# Tuning a minibinder against a plant mRNA-decapping enhancer

The target is an Enhancer of mRNA-decapping protein 4 C-terminal domain-containing protein from Carpinus fangiana, possibly just one domain of it.

Target sequence: MQDDLNTSQTSLPHTTQGSINVTATMVDPKFELLKLISQHKYEEAFTAAFRILDVSIVYWLCSQVDLHHILSIYPLPLSQVVLLHLLRHLTYGININMPHTFGWMISVANAIIPTDPLIAMHVQPIFNKVYAVLNQRQYLPTITDDDLSSIRSLIHVIMSKSM

Starting 85-residue minibinder: NDDEESKERKKKLIEQLENLLFKMEEAVEKGNYREVYQYILIFYILLDEFLDSSDDDDSEENERIVKYFRRALARVLRRFDRRRQ

Predicted structure:
């Protein structure tokens, strides 16, 4: 529990830094995630990313893989719990105005099976949150046509799966 | 009406979080690492719902509750990480 060291993104490049905490907080988290990706361990990579308190890590991880391709694989290499959690995380990225986020969210939402027993009780609260964020954003005066189209598509997917 | 619904939802979330901690500990002891991963993610979802449902009047109590659950999760995760290695 060394939160000060874990939250330092500009940690000094000194070799003795590793003696403080040898768990995930000492090693560069992006290096560990890239290692998992190179091994095609996507479930483990996203789960590890979700444990990191830096919300930008999940966005970065999505940028390091071809998420659209991963979600086309049969069987899906990401569990329904990971997919639902990923949708939740990407929703935070909308407020930071990150590129590609809507495309990733549409792909993730399309892959979610709302009746899956692992997630069924949690789907509607999360879909409601996503909808609230999207609804607010579609009325922003700075909204682009591409973003509005993406928002409409994402709302359609969520509504069609909400029953 | 809204105040009573919010308090009941918050109480239910606390019960769900406590139940998940017990399930996580059990899964770690059994070496069911897939279950541990799934319970961790649901735990974060529920903790997020608790934070969304908290009102300002109880903010000190709500922050104590969140810190309790984050510390409890951290203890489970340390045990999980040791067992995986």
């Amino acid at each position: 529990m060394q939160d000060d060291l874990n939250t330092s993104q500009t940690s000094l490049p000194h070799t003795t830094q590793g003696s403080i905490n040898v768990t995930a907080t000492m090693v560069d988290p992006k290096f560990e995630l890239l290692k998992l990706i190179s091994q095609h361990k996507y479930e483990e990579a996203f789960t590890a990313a979700f444990r990191i308190l830096d919300v930008s890590i999940v966005y970065w991880l999505c940028s390091q893989v071809d998420l659209h391709h991963i979600l086309s694989i049969y069987p899906l290499p990401l569990s329904q719990v990971v997919l639902l959690h990923l949708l939740r995380h990407l929703t935070y990225g909308i407020n930071i105005n990150m590129p590609h986020t809507f495309g990733w969210m549409i792909s993730v939402a399309n892959a979610i099976i709302p009746t899956d027993p692992l997630i069924a009780m949690h789907v509607q609260p999360i879909f409601n949150k996503v909808y609230a964020v999207l609804n607010q954003r579609q009325y922003l005066p700075t909204i682009t046509d591409d973003d509005l189209s993406s928002i409409r598509s994402l709302i359609h997917v969520i509504m069609s799966k909400s029953m | 009406n809204d105040d009573e619904e919010s308090k009941e939802r918050k109480k239910k979330l606390i019960e769900q979080l406590e139940n998940l901690l017990f399930k996580m500990e059990e899964a770690v002891e059994k070496g069911n690492y897939r279950e541990v991963y799934q319970y961790i993610l649901i735990f974060y979802i529920l903790l997020d719902e608790f934070l969304d449902s908290s009102d300002d009047d109880d903010s000190e109590e709500n922050e104590r509750i969140v810190k309790y659950f984050r510390r409890a999760l951290a203890r489970v995760l340390r045990r999980f990480d040791r067992r995986r290695q």

The site is mostly helical. Hydrophobic target residues such as F50, V81, V82 and I126 lie among histidines H85 and H122 and positively charged R51, R88 and K129.

All structures here are computed, and each effect on binding is judged from a model's assessment of the interface rather than measured. Each candidate adds binder mutations to the parent, the best design so far, and is compared with it.

## L41M/L77K

Binder L41, in helix 2, rests against target F50, V81, V82 and H85, while L77, in helix 3, grazes target R51. What do methionine and lysine do here?

Prediction: The pair is expected to hurt, so the parent stays. No reliable bound arrangement emerges, leaving no contacts to show which mutation is responsible.

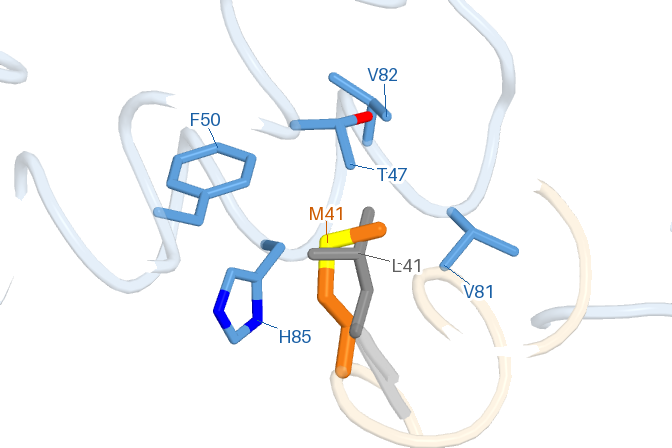
L41M, with the old side chain gray, the new one orange, and target F50, V81, V82 and H85 blue. Here and below, any dashes link polar atoms that lie close in one sampled model; a bond that most other predictions lack is treated as absent in the text.

## Y37D

Binder Y37, in helix 2, leans on target T47. How does a small, acidic aspartate compare?

Prediction: It is expected to help, and this candidate becomes the parent. D37 still meets T47, so the ring seems dispensable, although the contacts do not explain the gain.

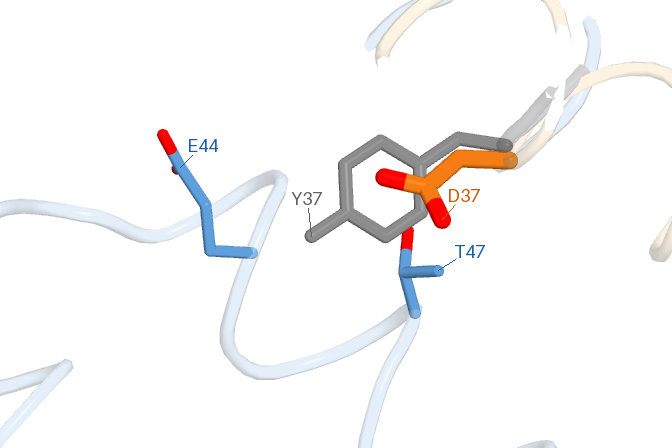
Y37D beside target E44 and T47.

## I40G

Binder I40, in helix 2, has no lasting contact with the target. Does removing its side chain matter?

Prediction: Little change is expected, and the parent is kept. The binder shifts, and G40 also lacks a consistent partner, suggesting that this side chain adds little to the interface.

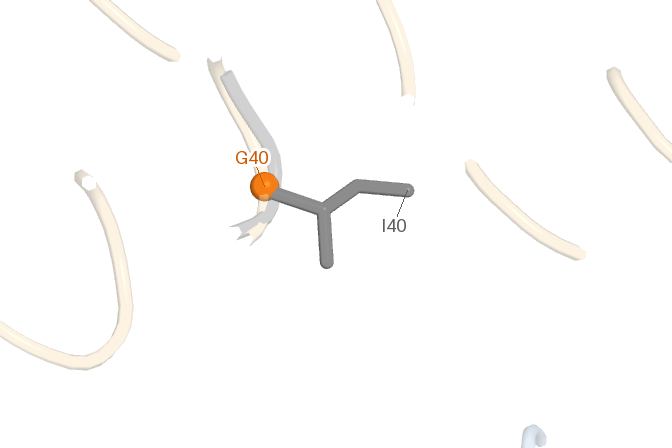
I40G, with the old binder overlaid on the new pose and no target residue near enough to draw.

## Q38I

Binder Q38, in helix 2, lightly brushes target S79, V81 and L118. What follows from a hydrophobic isoleucine?

Prediction: This mutation is expected to hurt and is dropped. I38 only skims V81 and L118, and binder I42 loses its contact with V81. Isoleucine may disturb neighbouring packing without burying itself enough to compensate.

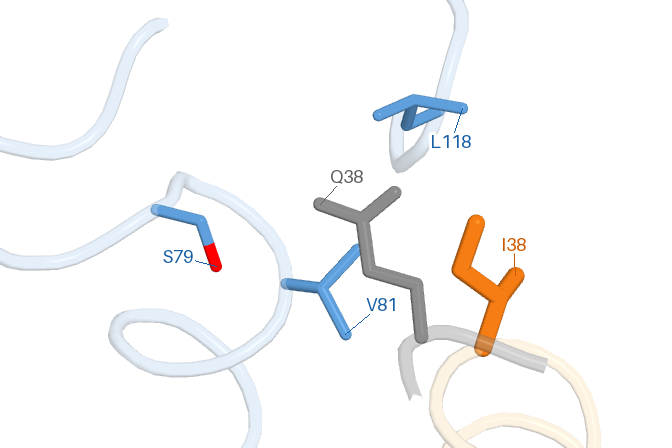
Q38I near target S79, V81 and L118.

## D48Y/D52F

In helix 2, binder D48 forms a salt bridge with target R88, and D52 forms one with target K129. What if both become aromatic?

Prediction: The swap is expected to hurt, so both aspartates remain. In a shifted pose, Y48 hydrogen-bonds to the target backbone at F50, L53 and D54, while F52 meets target V55 and Y92. These contacts apparently fail to repay the loss of the original salt bridges, even though binder E49 now pairs with R88.

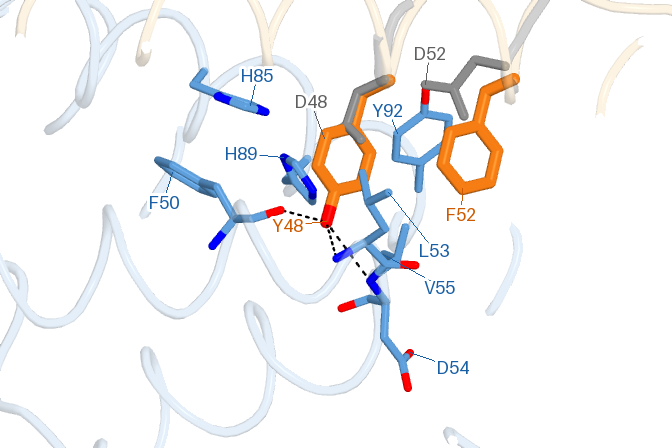
D48Y/D52F near target F50, L53, D54, V55 and Y92, with the old binder overlaid on the new pose.

## E49R/E60A

Binder E49, in helix 2, touches target P125, while E60, in helix 3, has no regular target partner. What comes of reversing one charge and removing the other?

Prediction: Together they are expected to help, and both carry forward. The binder repositions, with R49 hydrogen-bonding to target H122 and lying along H122, P125 and I126. A60 stays out of contact. Arginine's long chain and hydrogen-bonding tip offer a plausible explanation, though neither mutation is tested alone.

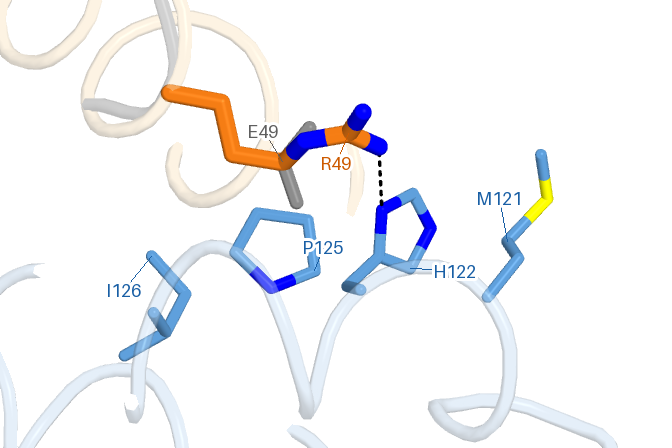
E49R near target H122, P125 and I126, with the old binder overlaid on the new pose.

## L41T

Binder L41 now contacts target V81 and V82. How does the shorter threonine fare?

Prediction: Threonine is expected to help and joins the parent. The pose adjusts, and T41 reaches target F50 as well as both valines. A compact side chain, branched near the backbone, may let the helix settle better against this patch.

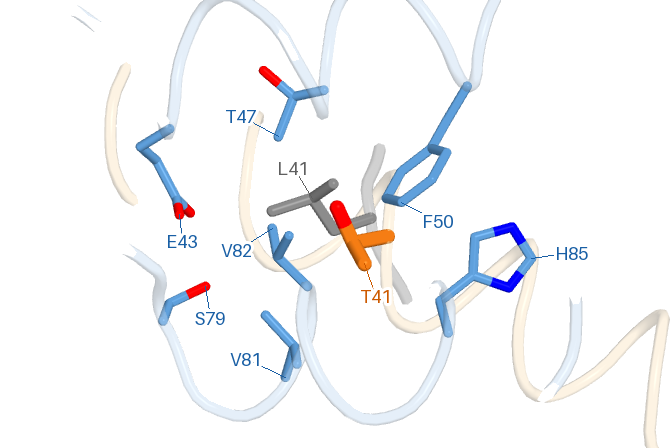
L41T facing target F50, V81, V82 and H85.

## R49V/R84Q

Binder R49 hydrogen-bonds to target H122 and touches P125 and I126, while R84, in helix 3, sits near the similarly charged target R51. What happens without these two binder arginines?

Prediction: The change is expected to hurt badly and is discarded. V49 keeps P125 and I126 but loses H122. Q84 removes the like-charge pairing, yet binder D81 loses its salt bridge to R51. Either loss could contribute.

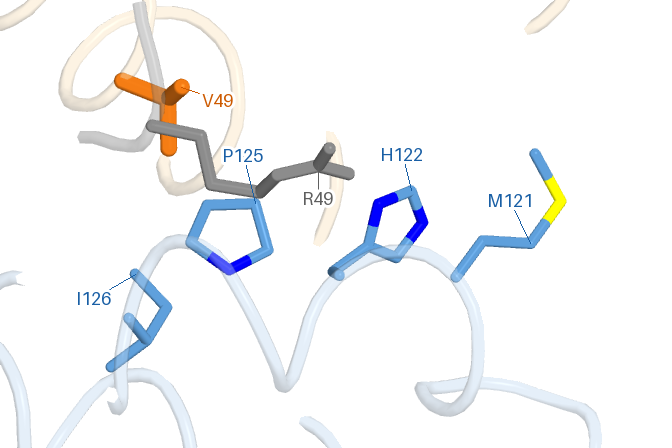
R49V beside target H122, P125 and I126.

## Q16G/I45T

Binder Q16, in helix 1, just reaches target M121, while I45, in helix 2, nestles among target V81, L84, H85 and H122. What is the effect of glycine and threonine?

Prediction: They are expected to hurt greatly, and the parent stands. The binder cannot be placed with confidence. Threonine may be too small and polar for this hollow, and glycine may also destabilize helix 1.

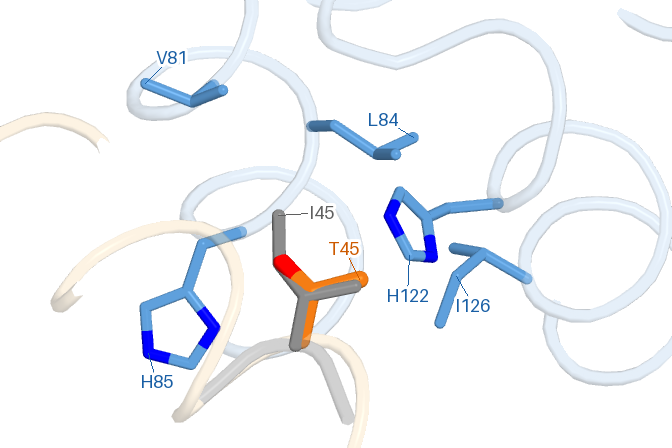
I45T among target V81, L84, H85 and H122, with the candidate overlaid on the parent's pose.

## Q38Y/D52L

Binder Q38 grazes target L118, while D52 now forms a salt bridge with target R88 and rests against K129. How do tyrosine and leucine compare?

Prediction: This pair is expected to hurt severely, and neither is kept. The modelling yields no dependable complex. Leucine cannot balance the nearby positive charges, and tyrosine might crowd its surroundings, but both explanations are conjecture.

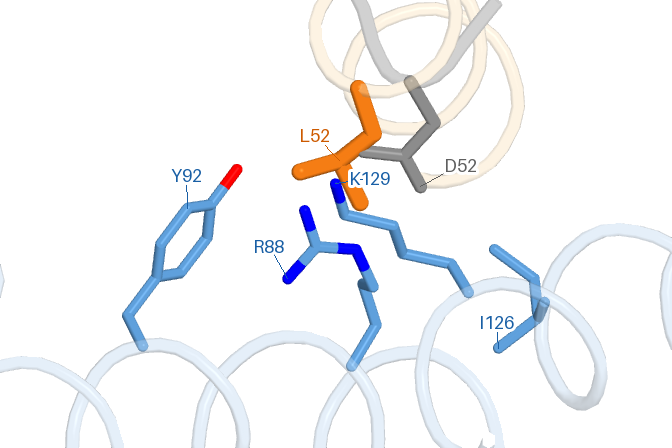
D52L near target R88, Y92 and K129, with the candidate overlaid on the parent's pose.

## S6R/Y44M

Binder S6, in helix 1, makes no persistent target contact, while Y44, in helix 2, lies against target F50, R51 and H85. What do arginine and methionine bring?

Prediction: The combination is expected to hurt, leaving the parent unchanged. R6 finds no partner, M44 trades R51 for target L53, and binder D81 loses its salt bridge to R51. The tyrosine ring may help hold R51 in position.

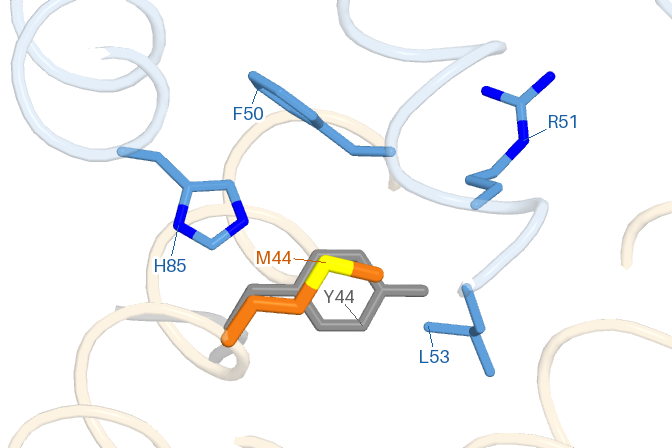
Y44M beside target F50, R51, L53 and H85.

## Y44Q

What if binder Y44 alone changes, putting glutamine where the ring meets target F50, R51 and H85?

Prediction: Glutamine is expected to hurt, so tyrosine stays. Q44 retains F50 and H85 and hydrogen-bonds to the F50 backbone, but loses R51, as methionine does. A broad aromatic surface seems worth more here than the added hydrogen bond.

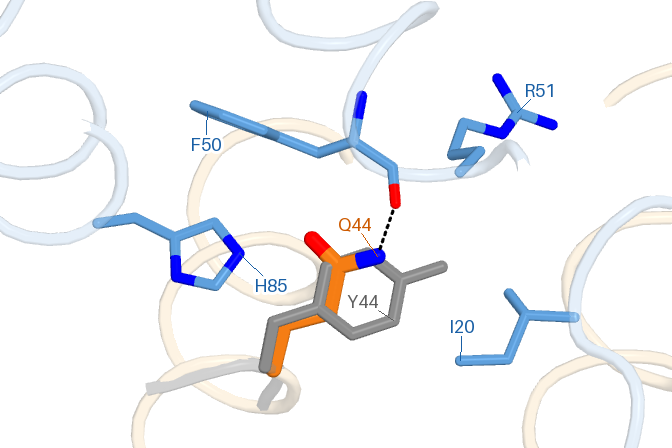
Y44Q near target F50, R51 and H85.

## R49N/D81Y

Binder R49 spans target H122, P125 and I126, while D81, in helix 3, pairs its charge with target R51. What results from asparagine and tyrosine?

Prediction: These are expected to hurt substantially and are set aside. N49 touches only P125, and Y81 replaces the salt bridge with a hydrogen bond as the binder moves. Reduced reach and lost charge pairing are both possible causes.

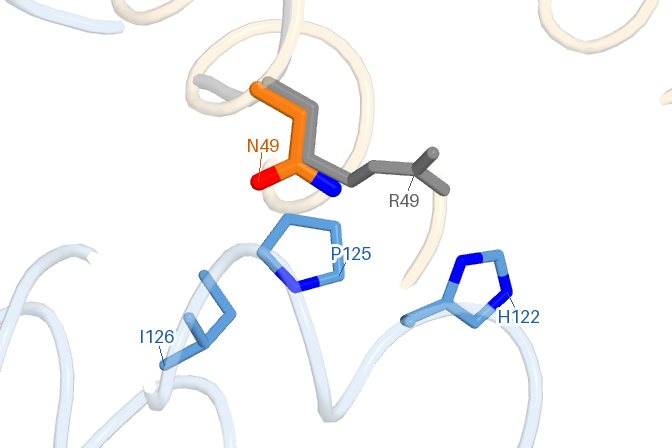
R49N near target H122, P125 and I126, with the old binder overlaid on the new pose.

## T41V/I42L

In helix 2, binder T41 contacts target F50, V81 and V82, and its neighbour I42 touches V81. How do valine and leucine perform?

Prediction: The pair is expected to help and is adopted. V41 adds target H85, L42 keeps V81, and binder D37 regains target T47. Valine preserves threonine's shape with a methyl replacing the hydroxyl, which may suit this hydrophobic patch, although leucine could share the credit.

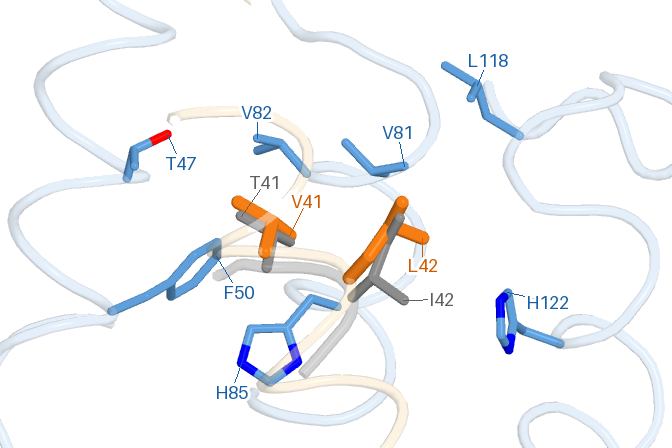
T41V/I42L facing target F50, V81, V82 and H85.

## D52E/R70S

Binder D52 pairs with target R88 and contacts K129, while R70, in helix 3, skims target L53. What follows from a longer acid and a small serine?

Prediction: The mutations are expected to hurt considerably, so the parent remains. E52 keeps the salt bridge but loses K129. Binder I45 leaves target V81 and L84, and binder D48 loses its hydrogen bond to target H85. The longer acid may displace helix 2, though R70S cannot be excluded.

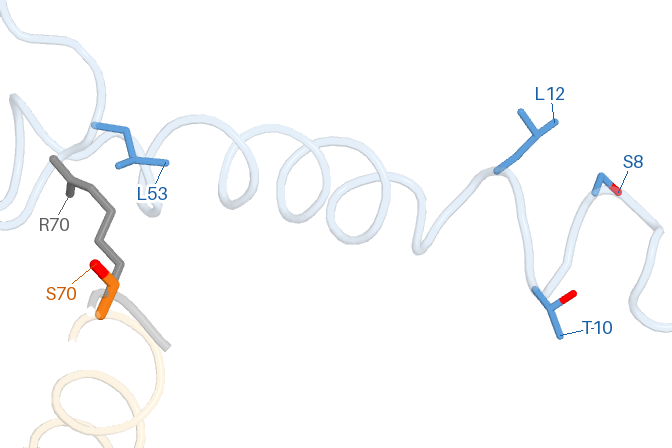
R70S near target S8, T10, L12 and L53.

## The resulting design

The best design comes from the T41V/I42L candidate. Relative to the start it carries Y37D/L41V/I42L/E49R/E60A, which together are expected to help greatly, and its interface is confidently predicted.

Final sequence: NDDEESKERKKKLIEQLENLLFKMEEAVEKGNYREVDQYIVLFYILLDRFLDSSDDDDSAENERIVKYFRRALARVLRRFDRRRQ

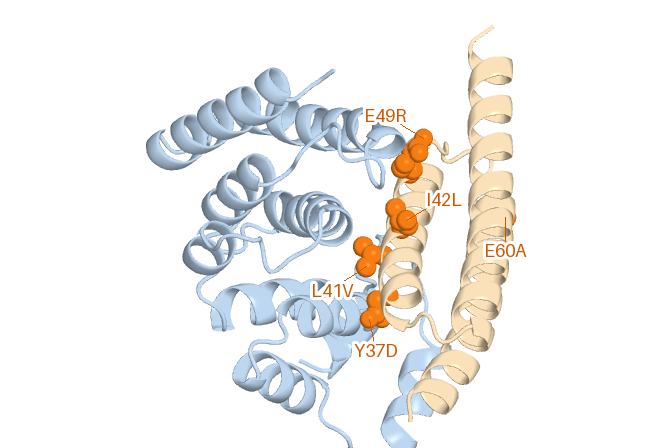
The final complex, with the target pale blue, the binder pale orange and side chains that differ from the start as orange spheres.

## What this target wants

The predictions favor an interface carried by binder helix 2, with a hydrophobic centre. Position 41 suits a compact, branched side chain against target F50, V81 and V82. Nearby, the favored design has leucine at 42, an aromatic ring at 44 spanning target F50, R51 and H85, and isoleucine at 45.

Around that centre, the predictions favor a long arginine at binder position 49 reaching target H122, aspartates at 48 and 52 near target R88, and aspartate over tyrosine at 37. From helix 3, binder D81 complements target R51.

Changes to avoid, on these predictions, include removing the ring at binder position 44, placing isoleucine at 38, shortening 49, making 45 polar, and replacing the aspartates at 48, 52 or 81, even with glutamate at 52. Only the first two warnings rest on single mutations; the others come from pairs and are less certain.